Mutating a nanobody against a hemerythrin domain-containing protein

The target is a hemerythrin domain-containing protein from a Tissierellia bacterium, possibly a single domain of it: MNISNLTRQHEEIRACMDNVLNYISKNNLADSAADIAKELNMLAGKLKIHLISENDFLYPDLLKSSNLKVKELAEAYMDEMTSIGDKFMKYKDNYNTKTKIESNVDAFIRDTKETFQLLEVRLNKEDKELYPKL

The starting nanobody, numbered sequentially rather than by an antibody scheme: QVQLVESGGGSVQAGGSLRLSCAASGYTSSIRSTAWFRQAPGKGDERVAVITKFGLFTNYADSVKGRFTISQDNAKNTVYLQMNSLKPEDTALYYCASSDTMDIGGDFDNWGQGTQVTVSS

Computed backbone of the complex, before any changes:
Amino acid sequence: MNISNLTRQHEEIRACMDNVLNYISKNNLADSAADIAKELNMLAGKLKIHLISENDFLYPDLLKSSNLKVKELAEAYMDEMTSIGDKFMKYKDNYNTKTKIESNVDAFIRDTKETFQLLEVRLNKEDKELYPKL
Amino acid sequence: QVQLVESGGGSVQAGGSLRLSCAASGYTSSIRSTAWFRQAPGKGDERVAVITKFGLFTNYADSVKGRFTISQDNAKNTVYLQMNSLKPEDTALYYCASSDTMDIGGDFDNWGQGTQVTVSS
């Protein structure tokens, strides 16, 4: 498995998240809501590809690892990442159009903070704890 | 590759205010979160406040909530800590740190040298 491809996928996901957060920080959601929805759909696609890369190709090999720490991390992270992916897709479906975002801006901002923090924490665990051991 | 320089420390009487600055230079595009820490004499480090690159995520220690405010000026690559209603217990070396992630519960990669804040009763 090529870890550099996985790391690149993490940075692409972070770039999409950063674009959404930057739009929110400009404090004019009416002008940005369509662009935000486009970024969320793109982010969903990149996350799906990343989950396939990890769940179908990385984690199965790591679950067989003779390195007990790597095996333990893989067991914990695989289940967690599937759950995070499912939560993200529900969030994306709630906000994947301009109209949906504008219909409840406070909920959108709150849900974005919660969802993006969860994803960032999970990506950081892989970058800092798992990938360096491989 | 990221250098952090604090300023704005000094002595003030209880009830007073100070504003600290954390100026970043070097590879500042890599910074995704910045935090203020303090170390009081004989105590361990305490994270006082943290802010993420776009300002949406902030967090404060319970000991300073309502009195301290973290903010940023992206054009100047500077993060501020406004400290109001200062108490003698706030006396500490204050220093900033930065991270390449917006995971505010994670570790910080770059550290400043600090600026002393002394609050007299």
């Amino acid at each position: 498995m090529n870890i550099s491809n996985l790391t690149r996928q993490h940075e692409e996901i972070r770039a999409c998240m950063d674009n959404v957060l930057n739009y929110i920080s400009k404090n004019n959601l009416a002008d940005s809501a369509a662009d935000i929805a486009k970024e969320l759909n793109m982010l969903a696609g990149k996350l799906k590809i990343h989950l396939i890369s990890e769940n179908d190709f990385l984690y199965p090999d790591l679950l067989k690892s003779s390195n007990l720490k790597v095996k333990e991390l893989a067991e914990a992270y695989m289940d967690e990442m599937t759950s995070i992916g499912d939560k993200f897709m529900k969030y994306k479906d709630n906000y994947n159009t301009k109209t949906k975002i504008e219909s409840n801006v406070d909920a959108f901002i709150r849900d974005t903070k919660e969802t993006f923090q969860l994803l960032e924490v999970r990506l950081n665990k892989e970058d800092k704890e798992l990938y360096p051991k491989l | 590759q990221v250098q952090l320089v604090e300023s704005g420390g000094g002595s003030v009487q209880a009830g007073g205010s100070l504003r600290l600055s954390c100026a970043a230079s070097g590879y500042t595009s890599s910074i995704r979160s910045t935090a203020w820490f303090r170390q009081a004499p004989g105590k361990g480090d305490e994270r006082v406040a943290v802010i993420t690159k776009f300002g949406l995520f902030t967090n404060y220690a319970d000991s300073v909530k309502g009195r301290f405010t973290i903010s940023q000026d992206n054009a100047k690559n500077t993060v501020y800590l406004q400290m109001n209603s200062l108490k003698p217990e706030d006396t500490a070396l204050y220093y900033c740190a930065s991270s390449d992630t917006m995971d505010i519960g994670g570790d910080f990669d770059n550290w400043g040298q600090g600026t002393q804040v002394t609050v007299s009763s």

All structures and changes in binding described here come from computation, not from measurement.

1. Q: What happens when the binder's arginine 32 is mutated to lysine and its aspartate 109 to glutamate?
A: The mutant is predicted to bind far more weakly, and the starting design remains the running best. Arg32, in CDR1, forms salt bridges with the target's Asp18 and Glu120 while lying against the like-charged Arg14. Asp109, in CDR3, pairs with the target's Lys128. Both mutations preserve charge, yet the mutant cannot be placed reliably on the target. Side-chain shape or reach may matter, though the pair does not reveal at which position.

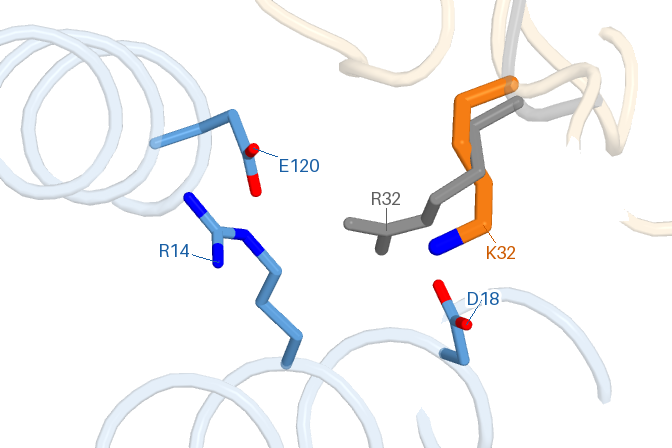
Arginine 32 to lysine beside the target's Arg14, Asp18 and Glu120, with the old side chain gray, the new one orange and target residues blue. Each close-up shows one of several predicted models, with close polar atoms joined by dashes; the text counts only contacts that most of the models share.

2. Q: How does the binder respond to aspartate 100 to arginine, in CDR3?
A: Predicted binding is about the same, and the mutation is not kept. A salt bridge with the target's Lys128 gives way to two positive charges close together. Meanwhile the binder's Phe54 gains contact with the target's Ser25, Thr101 settles against Glu120, and Met102 makes a backbone hydrogen bond with Gln117. These gains may offset the loss, or the original bridge may contribute little.

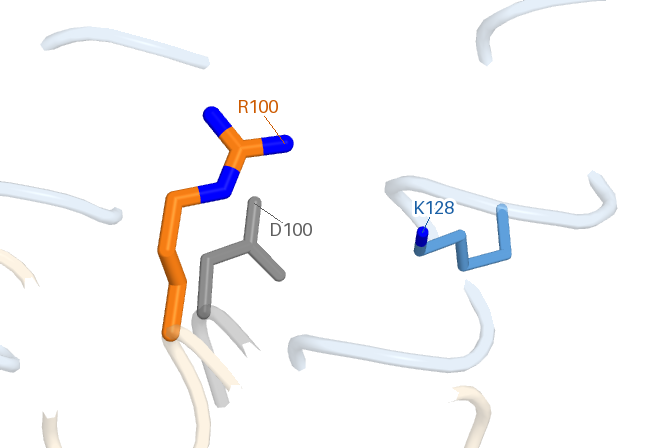
Aspartate 100 to arginine, with the target's Lys128.

3. Q: What about phenylalanine 57 to glycine together with threonine 101 to isoleucine?
A: This pair is computed to be highly unfavorable and is dropped. The binder's Phe57, in CDR2, rests on the target's Leu21 and Lys113. Its Thr101, in CDR3, hydrogen-bonds to the target's Glu120 and touches Asn124. Glycine removes the ring and isoleucine removes the hydroxyl. Either loss could explain why no dependable binding arrangement emerges.

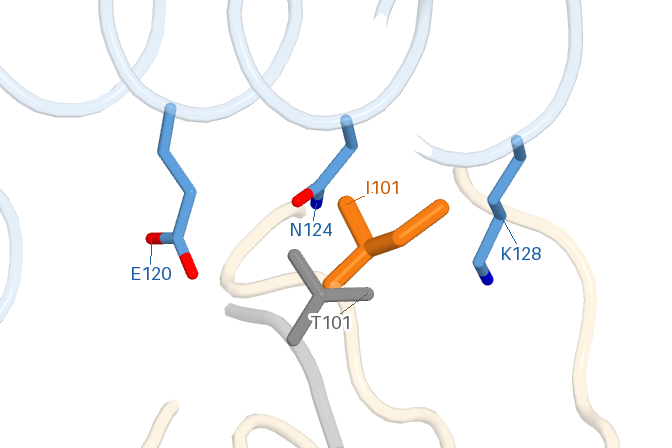
Threonine 101 to isoleucine, with the target's Glu120, Asn124 and Lys128.

4. Q: How does CDR2 take phenylalanine 54 to arginine plus leucine 56 to tyrosine?
A: Predicted binding is much weaker, so neither mutation is carried forward. The binder's Phe54 covers the target's Asp18, Leu21 and Asn22. Its Leu56 contacts the target's Ile24 and Lys113, with a backbone hydrogen bond to the latter. The mutant's placement is uncertain, so its contacts cannot be read. A flexible, charged chain may be a poor substitute for the ring, or tyrosine may be too bulky at 56.

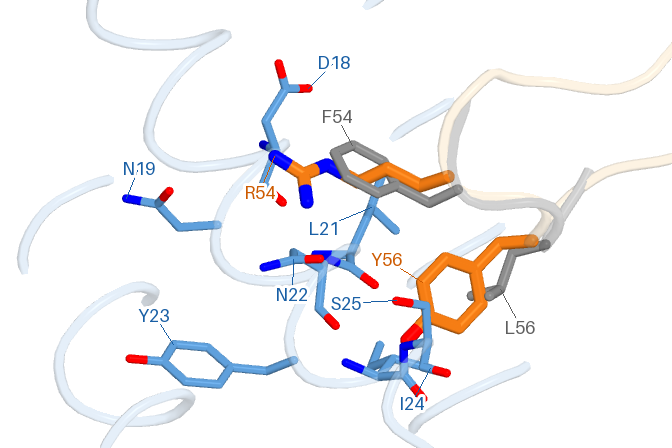
Leucine 56 to tyrosine and phenylalanine 54 to arginine, laid onto the earlier design's pose, with target residues including Asp18, Leu21, Asn22 and Ile24.

5. Q: What comes of leucine 56 to isoleucine with phenylalanine 57 to asparagine?
A: The mutant is far inferior by the computed score and is set aside. It too lacks a trustworthy position on the target. Isoleucine moves the branch point of a side chain that meets the target's Ile24 and Lys113, while asparagine puts a small polar group where a ring met Leu21 and Lys113. Both mutants lacking that ring fare badly, which suggests it matters, but each carries a second mutation.

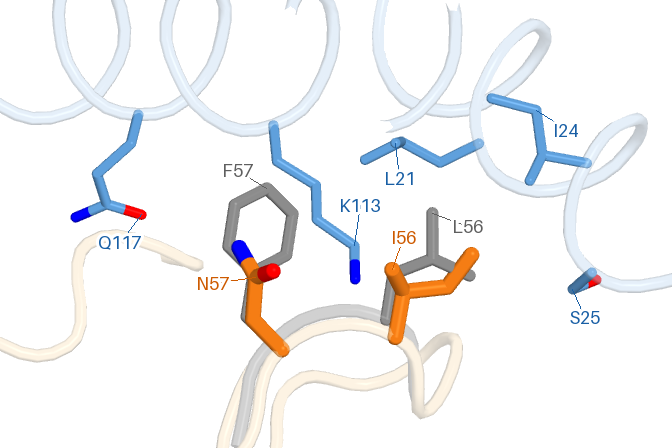
Leucine 56 to isoleucine and phenylalanine 57 to asparagine, laid onto the earlier design's pose, with target residues including Leu21, Ile24 and Lys113.

6. Q: What does phenylalanine 54 to valine do by itself?
A: It is predicted to weaken binding greatly, and the binder keeps Phe54. The modelled complex is too uncertain to show new contacts. Valine is hydrophobic but short, and probably cannot span the target's Asp18, Leu21 and Asn22 as the flat ring does. Nonpolar character alone appears insufficient here.

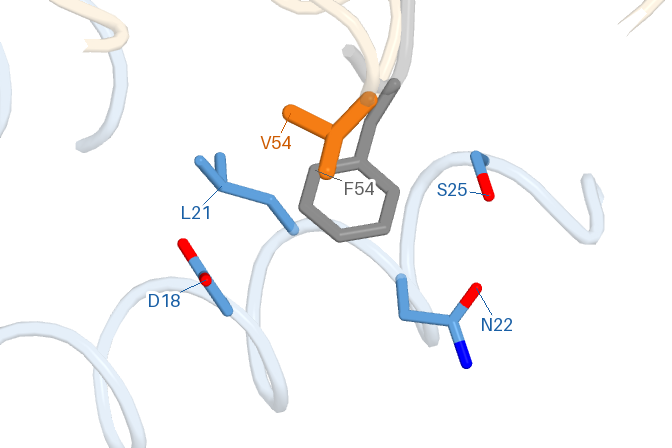
Phenylalanine 54 to valine, laid onto the earlier design's pose, with the target's Asp18, Leu21, Asn22 and Ser25.

7. Q: And arginine 32 to lysine on its own?
A: The mutation is computed to be strongly unfavorable, leaving the running best unchanged. Again the binder finds no well-defined seat. Arginine's broad guanidinium group can engage the target's Asp18 and Glu120 together and stack against Arg14, which lysine's compact amino group is presumably less able to do. This mutation is enough to account for mutant 1, so the effect of glutamate at binder position 109 remains unknown.

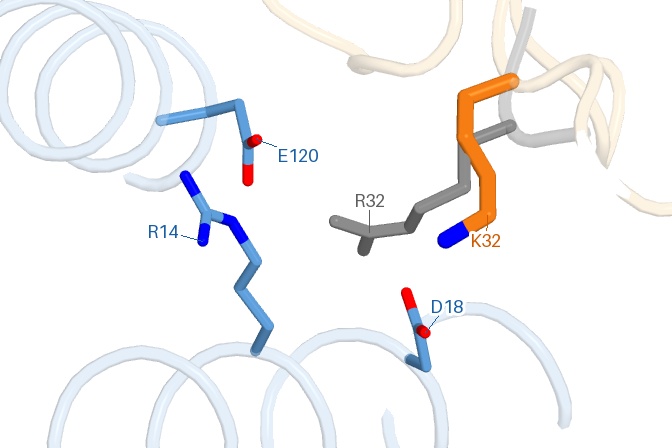
Arginine 32 to lysine, with the target's Arg14, Asp18 and Glu120.

8. Q: What follows from threonine 101 to asparagine and methionine 102 to tyrosine, both in CDR3?
A: The mutant is predicted to bind far more tightly and becomes the running best, carrying both mutations forward. Where Thr101 hydrogen-bonded to the target's Glu120, Asn101 bonds to Asn124 and lies against Arg14 and Glu120. Tyr102 keeps methionine's contacts with the target's Leu21 and Glu120, reaches Met17, hydrogen-bonds to Asp18, and makes backbone hydrogen bonds with Gln117 and Glu120. Elsewhere, the binder's Arg32 trades Glu120 for Glu11 as a salt-bridge partner, Leu56 gains the target's Leu21, and Phe57 gains Gln117. A ring with a polar tip plausibly suits this mixed nonpolar and acidic surface, but the credit cannot be divided between the two mutations.

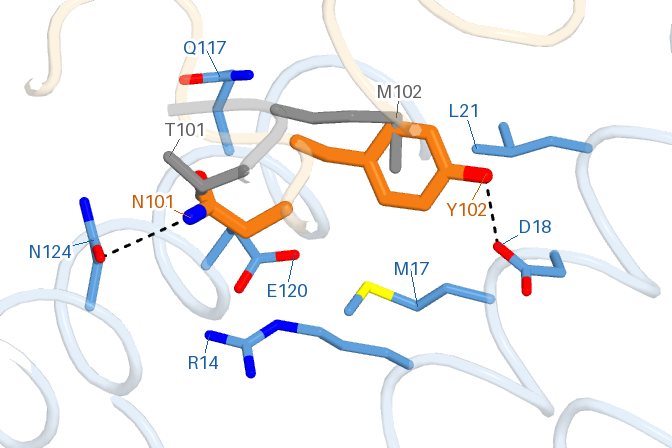
Methionine 102 to tyrosine and threonine 101 to asparagine, with target residues including Arg14, Asp18, Leu21, Glu120 and Asn124.

9. Q: What is the effect of isoleucine 104 to tyrosine, further along CDR3?
A: Predicted binding is weaker, and the mutation is discarded. Ile104 only grazes the target's Gln117, whereas tyrosine lies against it, and the binder's Asp103 gains a hydrogen bond to it as well. However, the binder's Phe57 loses its contact with Gln117, and Tyr102 loses its backbone hydrogen bond there. The new contacts seem to displace more useful ones.

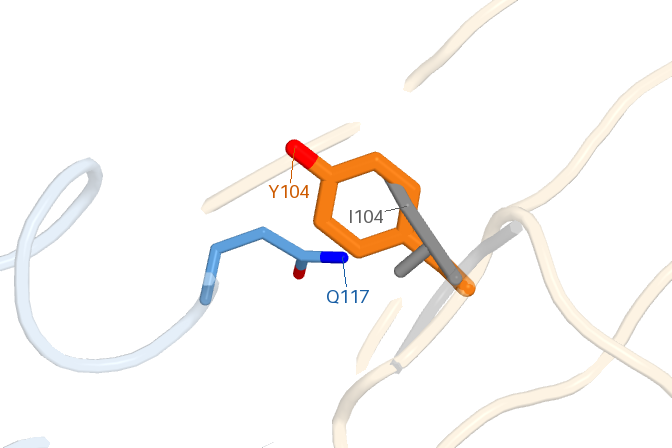
Isoleucine 104 to tyrosine, with the target's Gln117.

10. Q: How does glycine 106 to aspartate fare?
A: This CDR3 mutant is predicted to bind more weakly and is not kept. Gly106 brushes the target's Asn124, and aspartate makes no consistent contact with the target. The contacts do not explain the decline. The loop may need glycine's backbone freedom, or an added negative charge may be unwelcome.

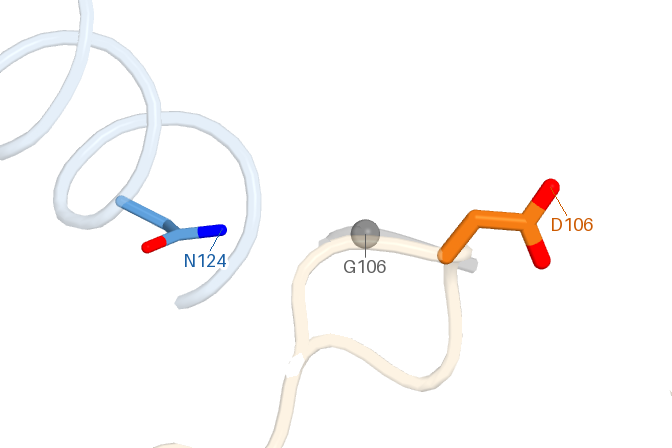
Glycine 106 to aspartate, with the target's Asn124.

11. Q: What happens with phenylalanine 54 to tryptophan?
A: It is computed to be very unfavorable, so the running best stands. Phenylalanine's fit over the target's Asp18, Leu21 and Asn22 gives way to a complex with no reliable geometry. Since the smaller valine also fares badly, this position seems to need a particular size and shape, which the double ring may exceed.

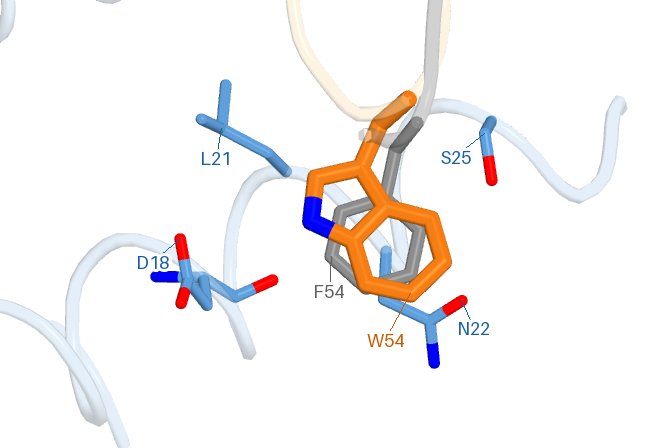
Phenylalanine 54 to tryptophan, with the target's Asp18, Leu21, Asn22 and Ser25.

12. Q: What results from arginine 32 to tyrosine combined with leucine 56 to alanine?
A: Predicted binding is far weaker, and both mutations are dropped. The binder sits differently on the target. Arg32 had salt bridges with the target's Glu11 and Asp18, but Tyr32 lands on Leu21, Ser25 and Lys113. Leu56 had touched the target's Leu21 and Lys113, but Ala56 meets Ala15 and Asp18, with a backbone hydrogen bond to Asp18. The shift fits the idea that Arg32 helps orient the binder, although trimming Leu56 could contribute.

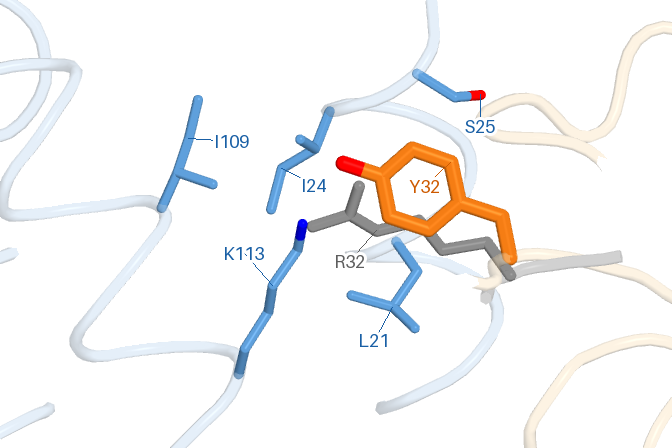
Arginine 32 to tyrosine, with the old binder laid onto the new pose and target residues including Leu21, Ser25 and Lys113.

13. Q: What about leucine 56 to glutamine along with tyrosine 102 to serine?
A: The mutant is predicted to bind much more weakly and is passed over. Gln56 retains leucine's contacts with the target's Leu21 and Lys113. Ser102 touches only the target's Glu120, giving up Met17, Leu21 and all of tyrosine's hydrogen bonds. The binder's Phe57 also loses the target's Leu21, and Asn101 loses Arg14. The missing tyrosine looks like the main cause, though a cost from glutamine cannot be excluded.

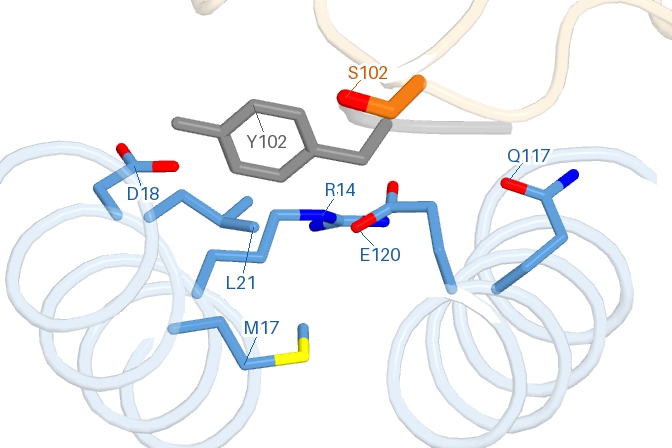
Tyrosine 102 to serine, with target residues including Met17, Asp18, Leu21, Gln117 and Glu120.

14. Q: How does phenylalanine 57 to tryptophan affect the binder?
A: Predicted binding is stronger, and this mutant becomes the running best. Trp57 keeps the contacts with the target's Leu21, Lys113 and Gln117, extends to Phe116, and hydrogen-bonds to the backbone of Lys113. Indole offers more surface and an NH donor that phenylalanine lacks, and both probably help. The same mutation is unfavorable at binder position 54, so the value of a larger ring depends on its surroundings.

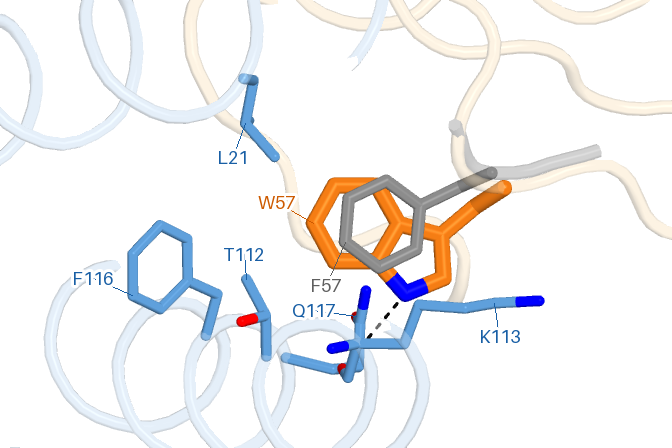
Phenylalanine 57 to tryptophan, with target residues including Leu21, Lys113, Phe116 and Gln117.

15. Q: What does aspartate 103 to leucine do in CDR3?
A: It is computed to be roughly neutral, and the binder keeps Asp103. Leucine touches the same target residues, Glu120, Val121 and Asn124, without the hydrogen bond to Asn124. The binder's Trp57 also loses its hydrogen bond to the target's Lys113, and Asn101 no longer lies as closely against Asn124. Perhaps a nonpolar neighbor for Val121, or one less negative charge beside Glu120, makes up the difference.

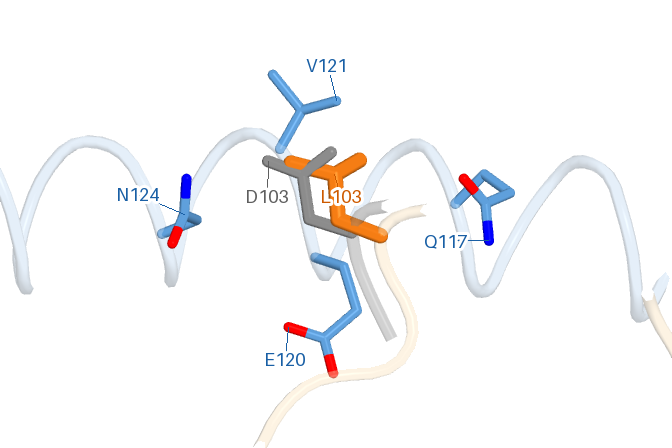
Aspartate 103 to leucine, with the target's Gln117, Glu120, Val121 and Asn124.

16. Q: What is the result of tryptophan 57 to aspartate with aspartate 103 to glycine?
A: The pair is far inferior by the computed score and is not adopted. Asp57 forms a salt bridge with the target's Lys113 but abandons Leu21, Phe116 and Gln117. Gly103 gives up the target's Glu120, Val121 and Asn124 and merely skims Gln117. The binder's Lys53 gains a salt bridge with the target's Asp18, and Leu56 picks up Ile24 and Ser25, while Arg32 loses Glu11 and Asn101 loses contact with Arg14 and Asn124. Two new salt bridges apparently cannot replace so much packing.

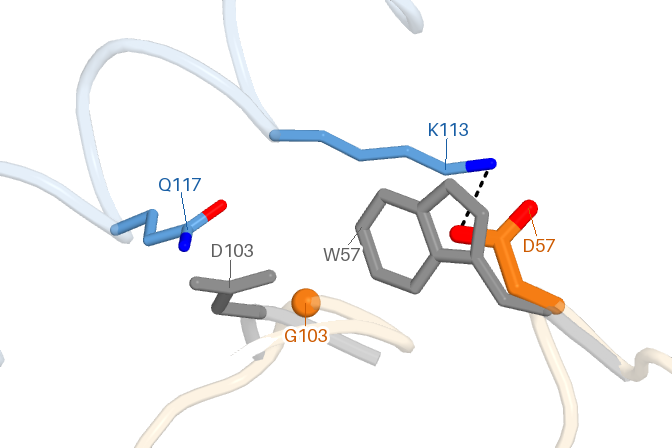
Tryptophan 57 to aspartate and aspartate 103 to glycine, with the old binder laid onto the new pose and the target's Lys113 and Gln117.

17. Q: How does phenylalanine 54 to tyrosine compare?
A: Predicted binding is essentially unchanged, and Phe54 stays. Tyrosine covers the same target residues, Asp18, Leu21 and Asn22, and its hydroxyl adds no hydrogen bond to the target. Set beside valine and tryptophan, this suggests that a single six-membered ring is what fits.

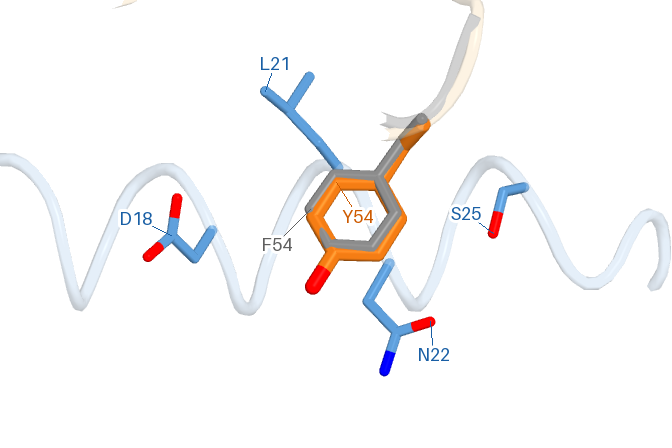
Phenylalanine 54 to tyrosine, with the target's Asp18, Leu21, Asn22 and Ser25.

The overall best is mutant 14, which combines phenylalanine 57 to tryptophan, threonine 101 to asparagine and methionine 102 to tyrosine. It has a confidently modelled interface and is predicted to bind far more tightly than the starting design.

Its sequence: QVQLVESGGGSVQAGGSLRLSCAASGYTSSIRSTAWFRQAPGKGDERVAVITKFGLWTNYADSVKGRFTISQDNAKNTVYLQMNSLKPEDTALYYCASSDNYDIGGDFDNWGQGTQVTVSS

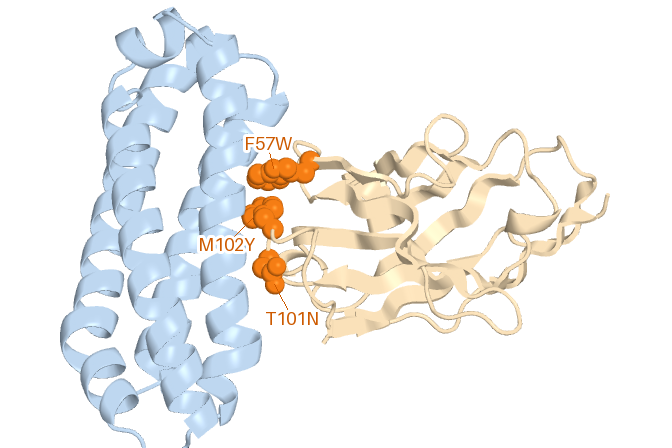
The whole final complex, with the target pale blue, the binder pale orange and the side chains that differ from the start as orange spheres.

What does this target want from a binder? On its helical face, the predictions favor aromatic side chains around Leu21: phenylalanine or tyrosine at binder position 54, tryptophan at 57 reaching the target's Lys113 and Phe116, and tyrosine at 102 hydrogen-bonding to its Asp18. They favor arginine at binder position 32, paired with the target's Glu11 and Asp18, and asparagine at 101, facing its Asn124, although that asparagine is only tested alongside Tyr102. The binder's Leu56 adds packing and its Asp109 pairs with the target's Lys128, but neither is mutated alone. Binder position 103 accepts aspartate or leucine, and 100 tolerates a charge reversal in the starting design.

The predictions disfavor lysine at binder position 32, valine or tryptophan at 54, tyrosine at 104 and aspartate at 106. Small side chains at 57 or 102 also look costly, though that evidence comes from double mutants. Keeping a charge or adding a salt bridge appears to count for less than keeping the shapes that fit this surface.